Designing a minibinder against a Burkholderiales PAS domain protein

The target is a PAS domain-containing protein from Burkholderiales, and the sequence shown may be just one domain of it.

Target sequence: MAPVDSEDSDPGLARELDLMMQFLHLAPVGLLRVDRAGTIVLMNPTAAQLLALLGLGREAPGRLPNLFDLTDRVAPDIRTLVSLFNDDSGVVLDKYRVLLDKADAGGRPAGAPIALGITALRLPADPDSLMVVVTDESSTVRLQRLQSQWLR

The binder is a helical minibinder of 67 residues.

Starting binder: SKTMEIFEKARRKLEEAKKSKVVRKDIREALKEFRKEMKEAGFDYSSINLILLWGIVQRSKSILKNQ

The site spans the target's helical stretch from G12 to L24, strands carrying L31, L42, T119, L121 and M131 to V133, and loops around D8 and P124. All structures and binding changes here come from computation, not from the lab. Each mutant is built on the current lead, the best design so far, and compared with it. Swaps always refer to binder residues.

Problem: Binder L31, in helix 2, rests against target L17. Does L31F improve the predicted fit with the target?

Solution: No, predicted binding worsens. The mutant cannot be placed reliably on the target, so its contacts are unknown. A rigid ring may be too bulky here.

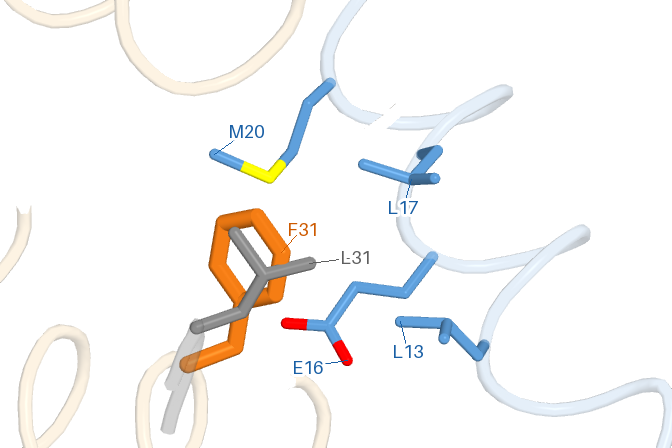
L31F near target L13, E16, L17 and M20, with the old side chain gray, the new one orange and target residues blue. Here and below, any dashes link polar atoms that lie close in one sampled model; the text goes by what most predictions agree on, which may be fewer bonds.

Problem: Binder R28, in helix 2, forms a salt bridge with target D10 and leans on L13. What happens to predicted binding in the R28S mutant?

Solution: It likely stays put. Serine only grazes target L13, while binder K61 gains a salt bridge to target D18. The bridge to D10 seems dispensable in this design.

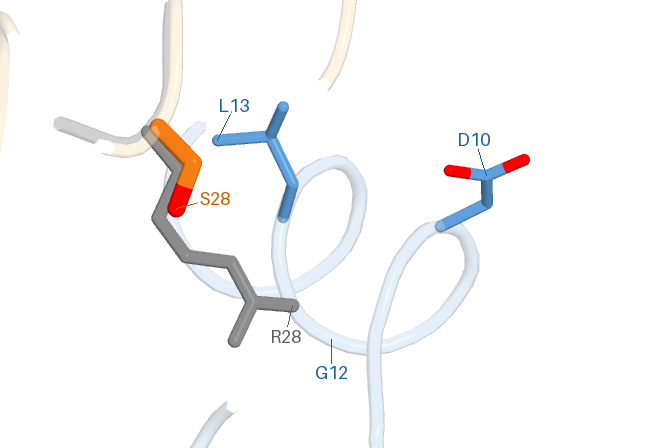
R28S beside target D10, G12 and L13.

Problem: Binder R24 and R28 both touch target L13, R28 also pairs with D10, and I48 in helix 3 meets target L121. Say whether R24V, R28F and I48L together hurt or help predicted binding.

Solution: They hurt, and no dependable bound structure emerges. Removing both positive charges beside an acidic target loop may be costly, but no single swap can be blamed.

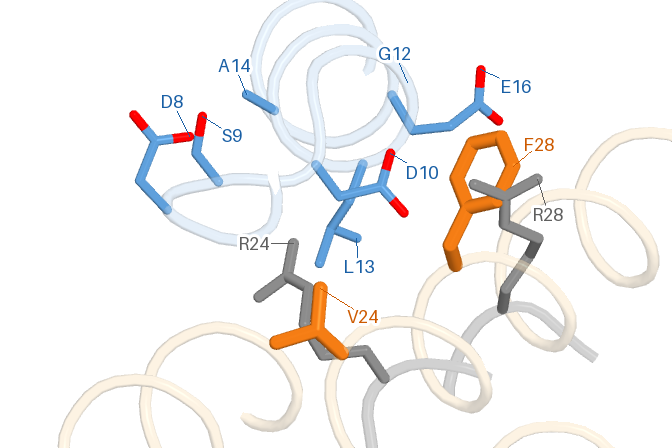
R24V and R28F near target D8, D10, L13 and E16.

Problem: Binder R24, in helix 2, lies against target L13. True or false: R24K would boost predicted affinity.

Solution: False; predicted affinity stays about level. Lysine keeps the charge and the contact with target L13, apparently all this arrangement asks of it.

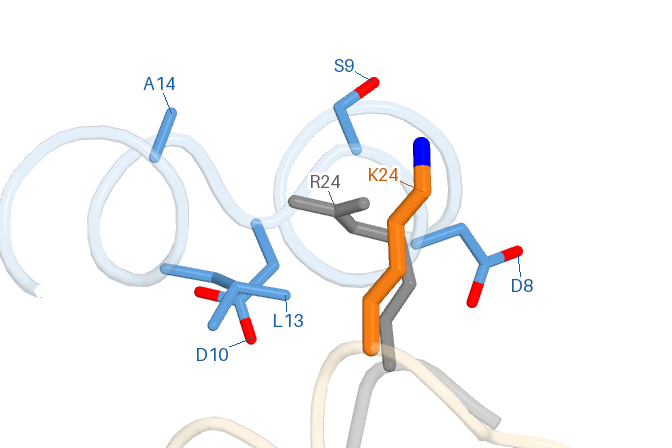
R24K beside target D8, D10 and L13.

Problem: Binder L50, in helix 3, touches target F23. Does L50K improve the modelled fit?

Solution: No, predicted binding worsens, and the mutant's placement becomes uncertain. A charged group is probably unwelcome against this nonpolar patch.

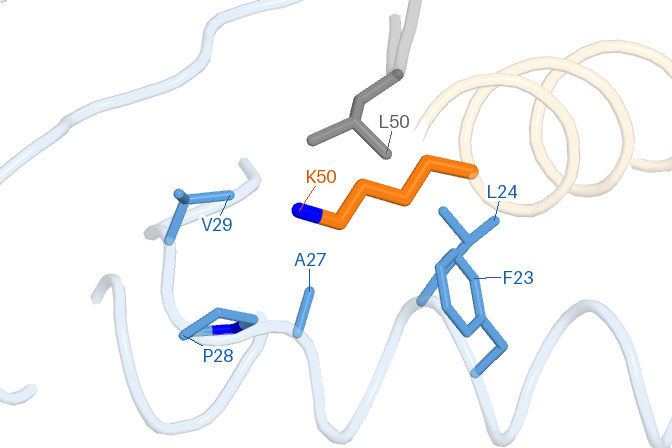
L50K, laid onto the earlier design's pose, near target F23, L24 and V29.

Problem: Binder S47, at the start of helix 3, sits on target T119 and V133. What happens to predicted binding with S47D?

Solution: It likely holds steady. Aspartate keeps those contacts and adds a salt bridge to target K95 and a hydrogen bond to T119, while binder R11 leaves target P124. The new bonds may only repay the cost of stripping water from the charge.

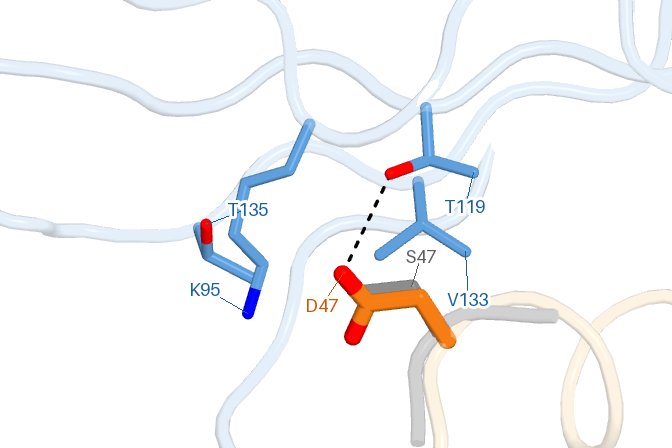
S47D among target K95, T119 and V133.

Problem: Binder R28 still pairs with target D10 and touches L13. Say whether R28Q hurts or helps predicted binding.

Solution: Neither. Glutamine loses the bridge and just brushes target L13. Like serine, it suggests that a neutral polar residue is enough at this stage.

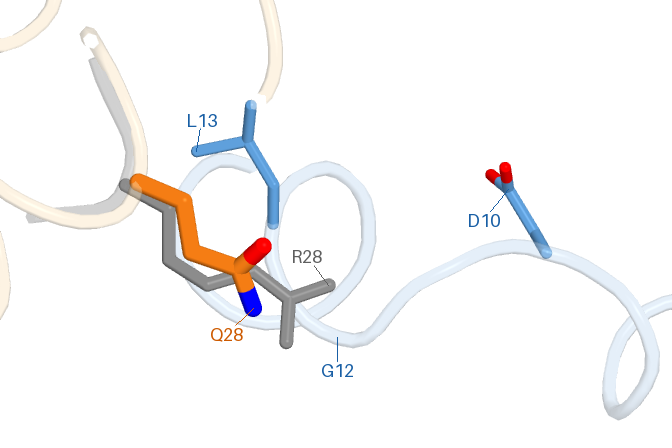
R28Q beside target D10, G12 and L13.

Problem: Binder S47 opens helix 3 against target T119 and V133. True or false: S47P would raise predicted affinity.

Solution: True, predicted affinity rises sharply, and this mutant becomes the current lead. Proline nestles against target K95, T119 and V133. Binder L50, W54 and K61 gain contacts with target V29, M21 and L17 respectively, while R11 leaves target A125 and R24 leaves L13. Proline suits the first turn of a helix, so it may steady helix 3 while offering the strands a nonpolar ring.

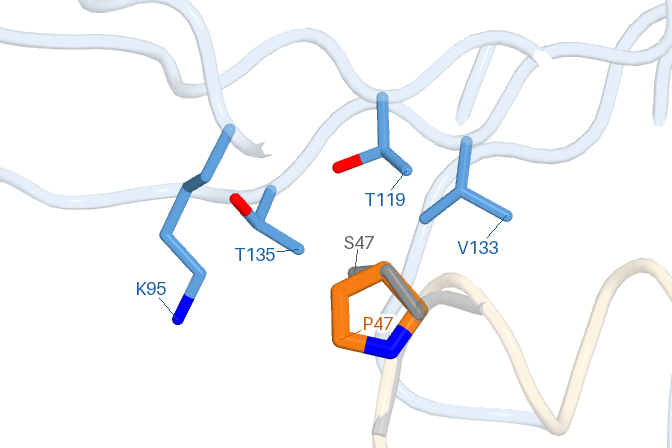
S47P among target K95, T119 and V133.

Problem: Binder F7, in helix 1, began against target L123 and P124 but has no stable contact in the current lead. Does F7Y improve the predicted fit?

Solution: Yes, predicted binding improves, and Y7 is carried forward. Tyrosine lies against target L123 and P124, binder E8 also reaches P124, and R24 meets target D8 and L13. Binder L31, L50 and I51 let go of target L17, V29 and T119 respectively. The hydroxyl may suit a partly exposed edge, though no hydrogen bond appears to explain the gain.

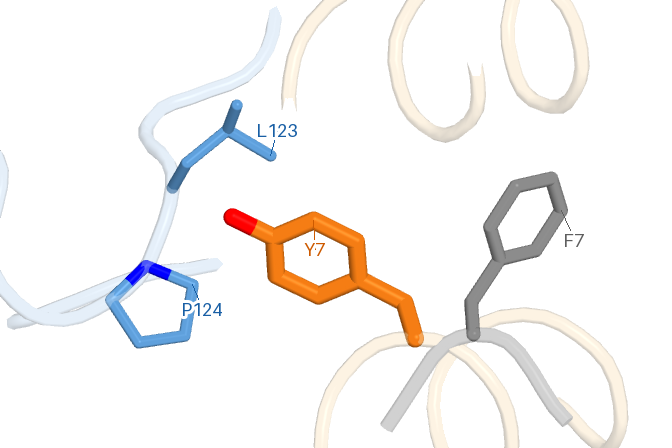
F7Y beside target L123 and P124.

Problem: Binder R24 now holds target D8 by a salt bridge and a backbone hydrogen bond, and touches D10 and L13. E37, in helix 2, has no lasting contact, and W54, in helix 3, meets target M21, L24, L31, L32 and M131. What happens to predicted binding with R24K, E37D and W54F?

Solution: It likely goes down. K24 touches target S6 and L13 but releases D8, and D37 stays off the target. F54 keeps most of its pocket, trading target M21 for R33 and L42. Losing the hold on D8 is a plausible cause, though the swaps are not separated here.

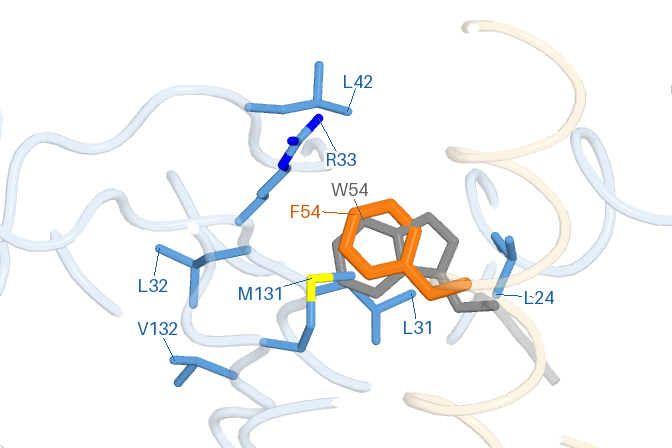
W54F among target L24, L31, L32, R33, L42 and M131.

Problem: In helix 3, binder W54 fills the pocket by target L24, L31 and M131, Q58 touches target M21, and K61 touches L17 and M21 while pairing with D18. Say whether W54F, Q58L and K61R together hurt or help predicted binding.

Solution: Neither, so the current lead stands. F54 stays in the pocket, and both it and L58 reach target L42. R61 keeps only M21. Added nonpolar contact may offset the lost bridge to target D18.

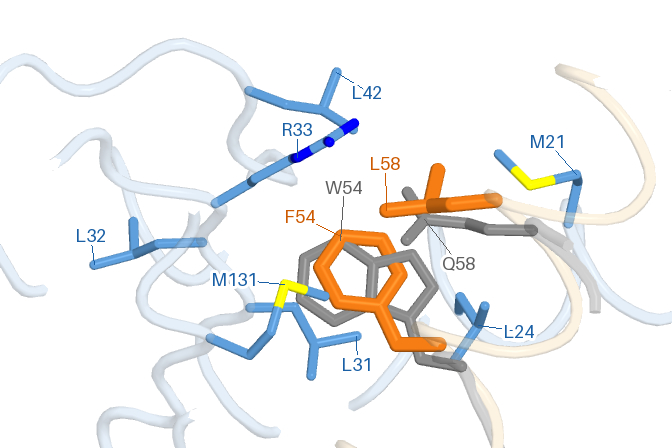
W54F and Q58L near target M21, L24, L31, L42 and M131.

Problem: Binder R24 holds target D8, R28 pairs with target D10 and E16, and L64, late in helix 3, touches target L13 and A14. True or false: R24N, R28L and L64M would together boost predicted affinity.

Solution: False; predicted affinity drops. N24 touches target D10 and L13, L28 touches G12, L13 and E16, and M64 lies on L13 and L17. The salt bridges of both arginines are gone, and simple contact probably cannot replace them on this acidic stretch.

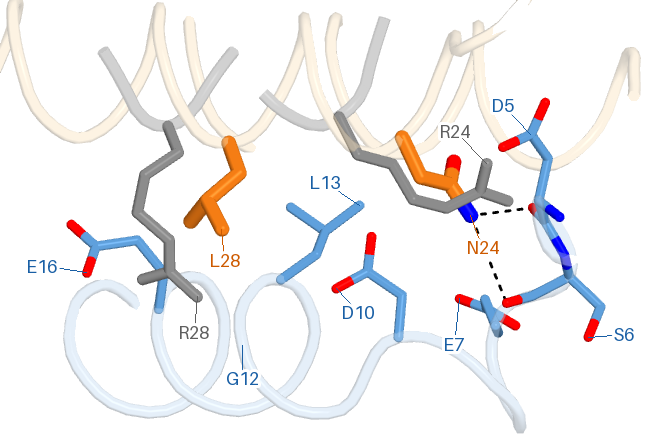
R24N and R28L near target D10, G12, L13 and E16.

Problem: Binder Y7 lies on target L123 and P124, W54 occupies the pocket by target L24, L31 and M131, and V57, in helix 3, touches target M20 and M21. Do Y7W, W54M and V57M improve the modelled fit?

Solution: No, predicted binding weakens. W7 keeps its partners, M54 keeps the pocket but loses target M21, and M57 adds target L24. Binder R28 loses its bridge to target E16. These modest shifts do not clearly explain the result, though flexible methionines may fit less snugly.

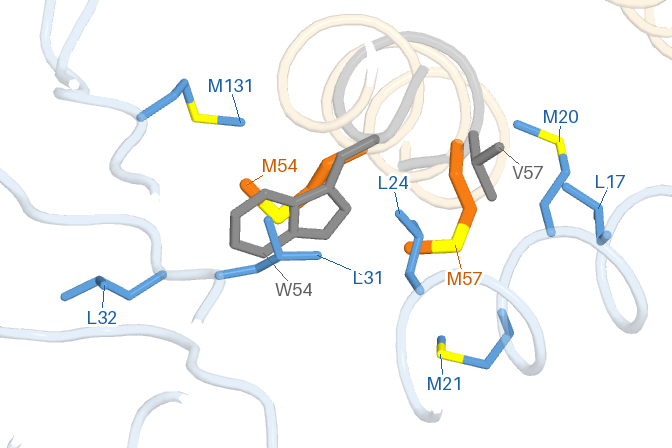
W54M and V57M near target M20, M21, L24, L31 and M131.

Problem: In the current lead, binder R24 bonds to target D8 and touches D10 and L13. What happens to predicted binding with R24K alone?

Solution: It likely falls. Lysine retains only target L13. The same swap was neutral before R24 engaged D8, so arginine's broad, charged tip seems to matter once it has that partner.

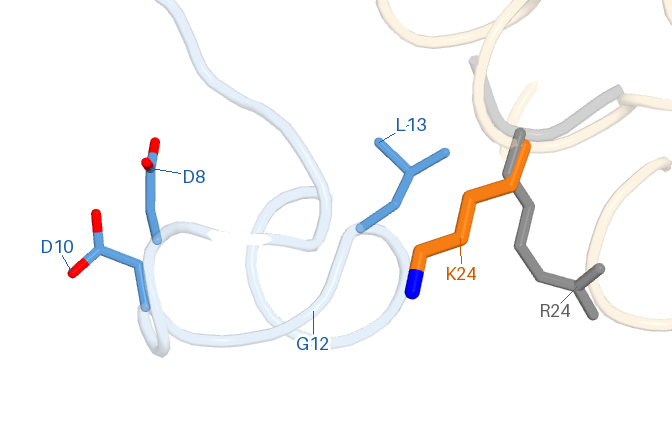
R24K beside target D8, D10 and L13.

Problem: Binder K61 lies along target L17 and M21 and forms a salt bridge with D18. Say whether K61E hurts or helps predicted binding.

Solution: It hurts. Glutamate keeps only a faint contact with target M21, and binder R28 loses its bridge to target E16. Repulsion from target D18 is the likely reason.

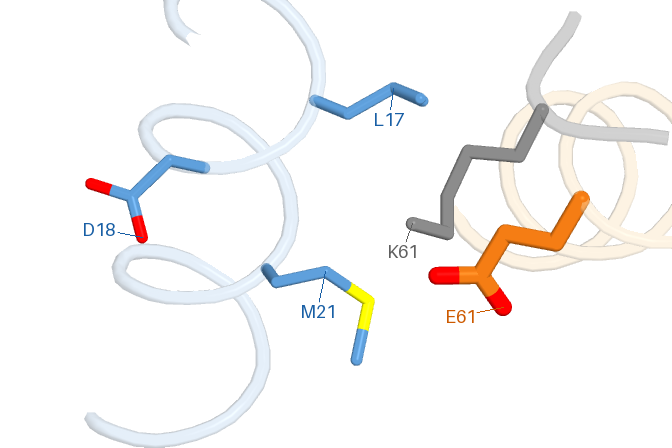
K61E beside target L17, D18 and M21.

Problem: Binder E8, in helix 1, touches target P124, R28 pairs with target D10 and E16, and V57 sits on target M20 and M21. True or false: E8M, R28E and V57G would together raise predicted affinity.

Solution: False; predicted affinity falls steeply. M8 still meets target P124, E28 touches G12 and L13 without any bridge, and G57 hardly reaches L17, M20 or M21. The reversed charge probably repels the target's acids, while glycine may leave a gap and loosen helix 3. Their separate shares are unknown.

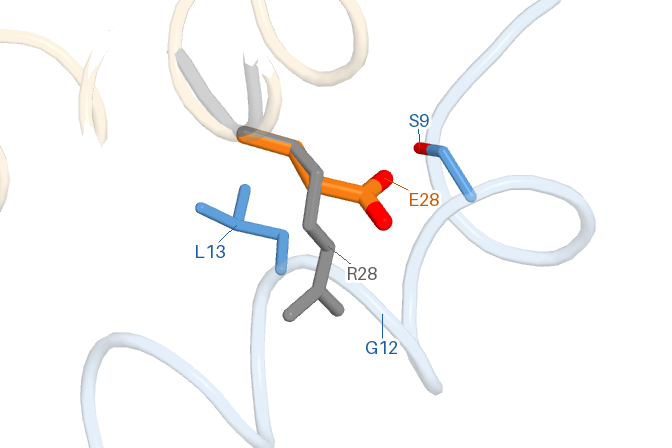
R28E near target S9, G12 and L13, with the old binder laid onto the new pose.

Problem: Binder R35, in helix 2, pairs with target E16, W54 meets target M21, L24, L31, L32 and M131, and Q58 touches M21. Do R35F, W54F and Q58L improve the predicted fit?

Solution: Yes, predicted binding improves, and all three swaps enter the current lead. F35 rests on target M20, F54 on L24, L31 and M131, and L58 on M21. Binder I51 regains target T119 and L53 regains L24. Broader nonpolar cover of the target's methionines may help. The earlier mutant with W54F and Q58L was neutral, but it also carried K61R, so R35F cannot take sole credit.

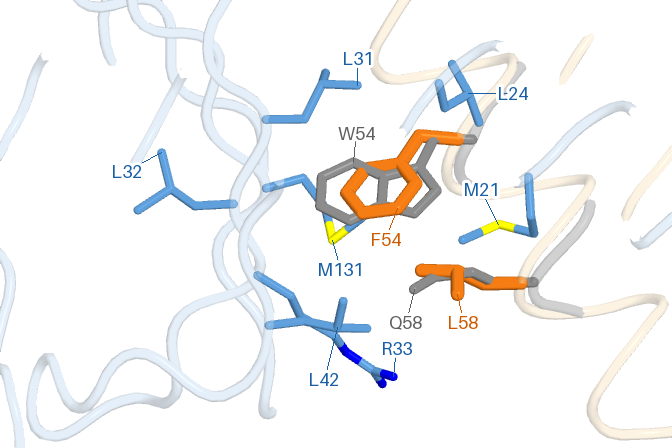
W54F and Q58L near target M21, L24, L31 and M131.

Problem: Binder E8 touches target P124, F54 meets target L24, L31 and M131, and K61 touches target L17 and M21 while pairing with D18. What happens to predicted binding with E8N, F54N and K61I?

Solution: It likely drops a long way. N8 scarcely reaches target P124, N54 keeps only L24, and I61 retains L17 and M21 without the bridge. A small polar residue in an oily pocket is a likely contributor, but the other swaps may share the blame.

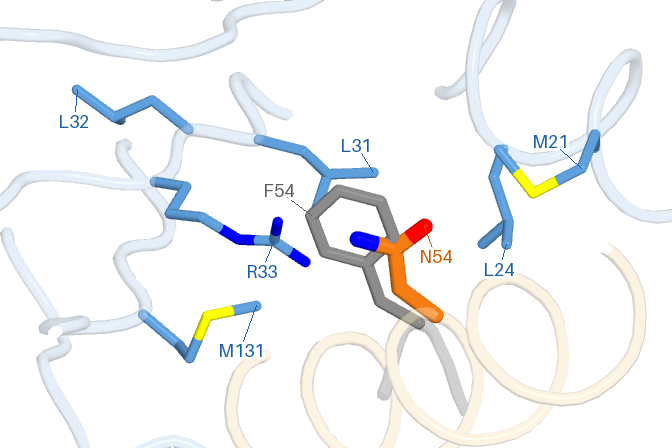
F54N near target L24, L31 and M131.

The best design overall carries F7Y, R35F, S47P, W54F and Q58L. It is predicted to bind far better than the start, and its interface is modelled with confidence.

Final binder: SKTMEIYEKARRKLEEAKKSKVVRKDIREALKEFFKEMKEAGFDYSPINLILLFGIVLRSKSILKNQ

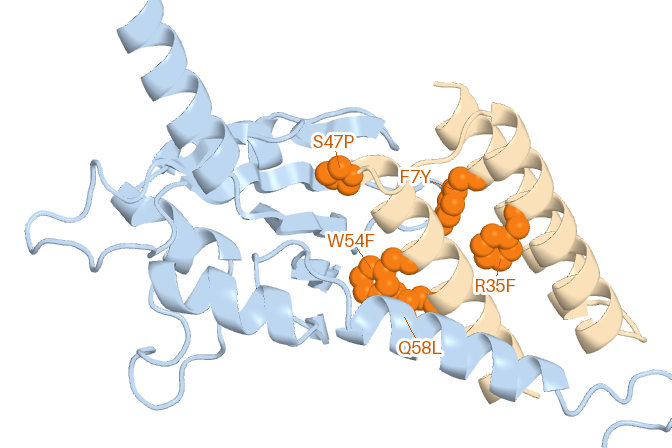
The whole final complex, with the target pale blue, the binder pale orange and side chains that differ from the start as orange spheres.

The predictions favor a nonpolar face on binder helix 3. Proline at 47, against target T119 and V133, gives the largest gain, and I48 and I51 cover the neighboring strand surface. An aromatic ring at 54 sits by target L24, L31 and M131, while F35, V57 and L58 cover target M20 and M21. In helix 1, tyrosine at 7 is preferred to phenylalanine beside target L123 and P124.

Around that core, the predictions favor positive charge facing the target's acids: arginine at 24 for D8, lysine at 61 for D18 and, less certainly, arginine at 28 for D10 and E16. They disfavor phenylalanine at binder position 31, lysine at 50, glutamate at 61, and lysine at 24 once target D8 is engaged. Glutamate at 28, asparagine at 54 and glycine at 57 also look risky, although each appears only alongside other swaps.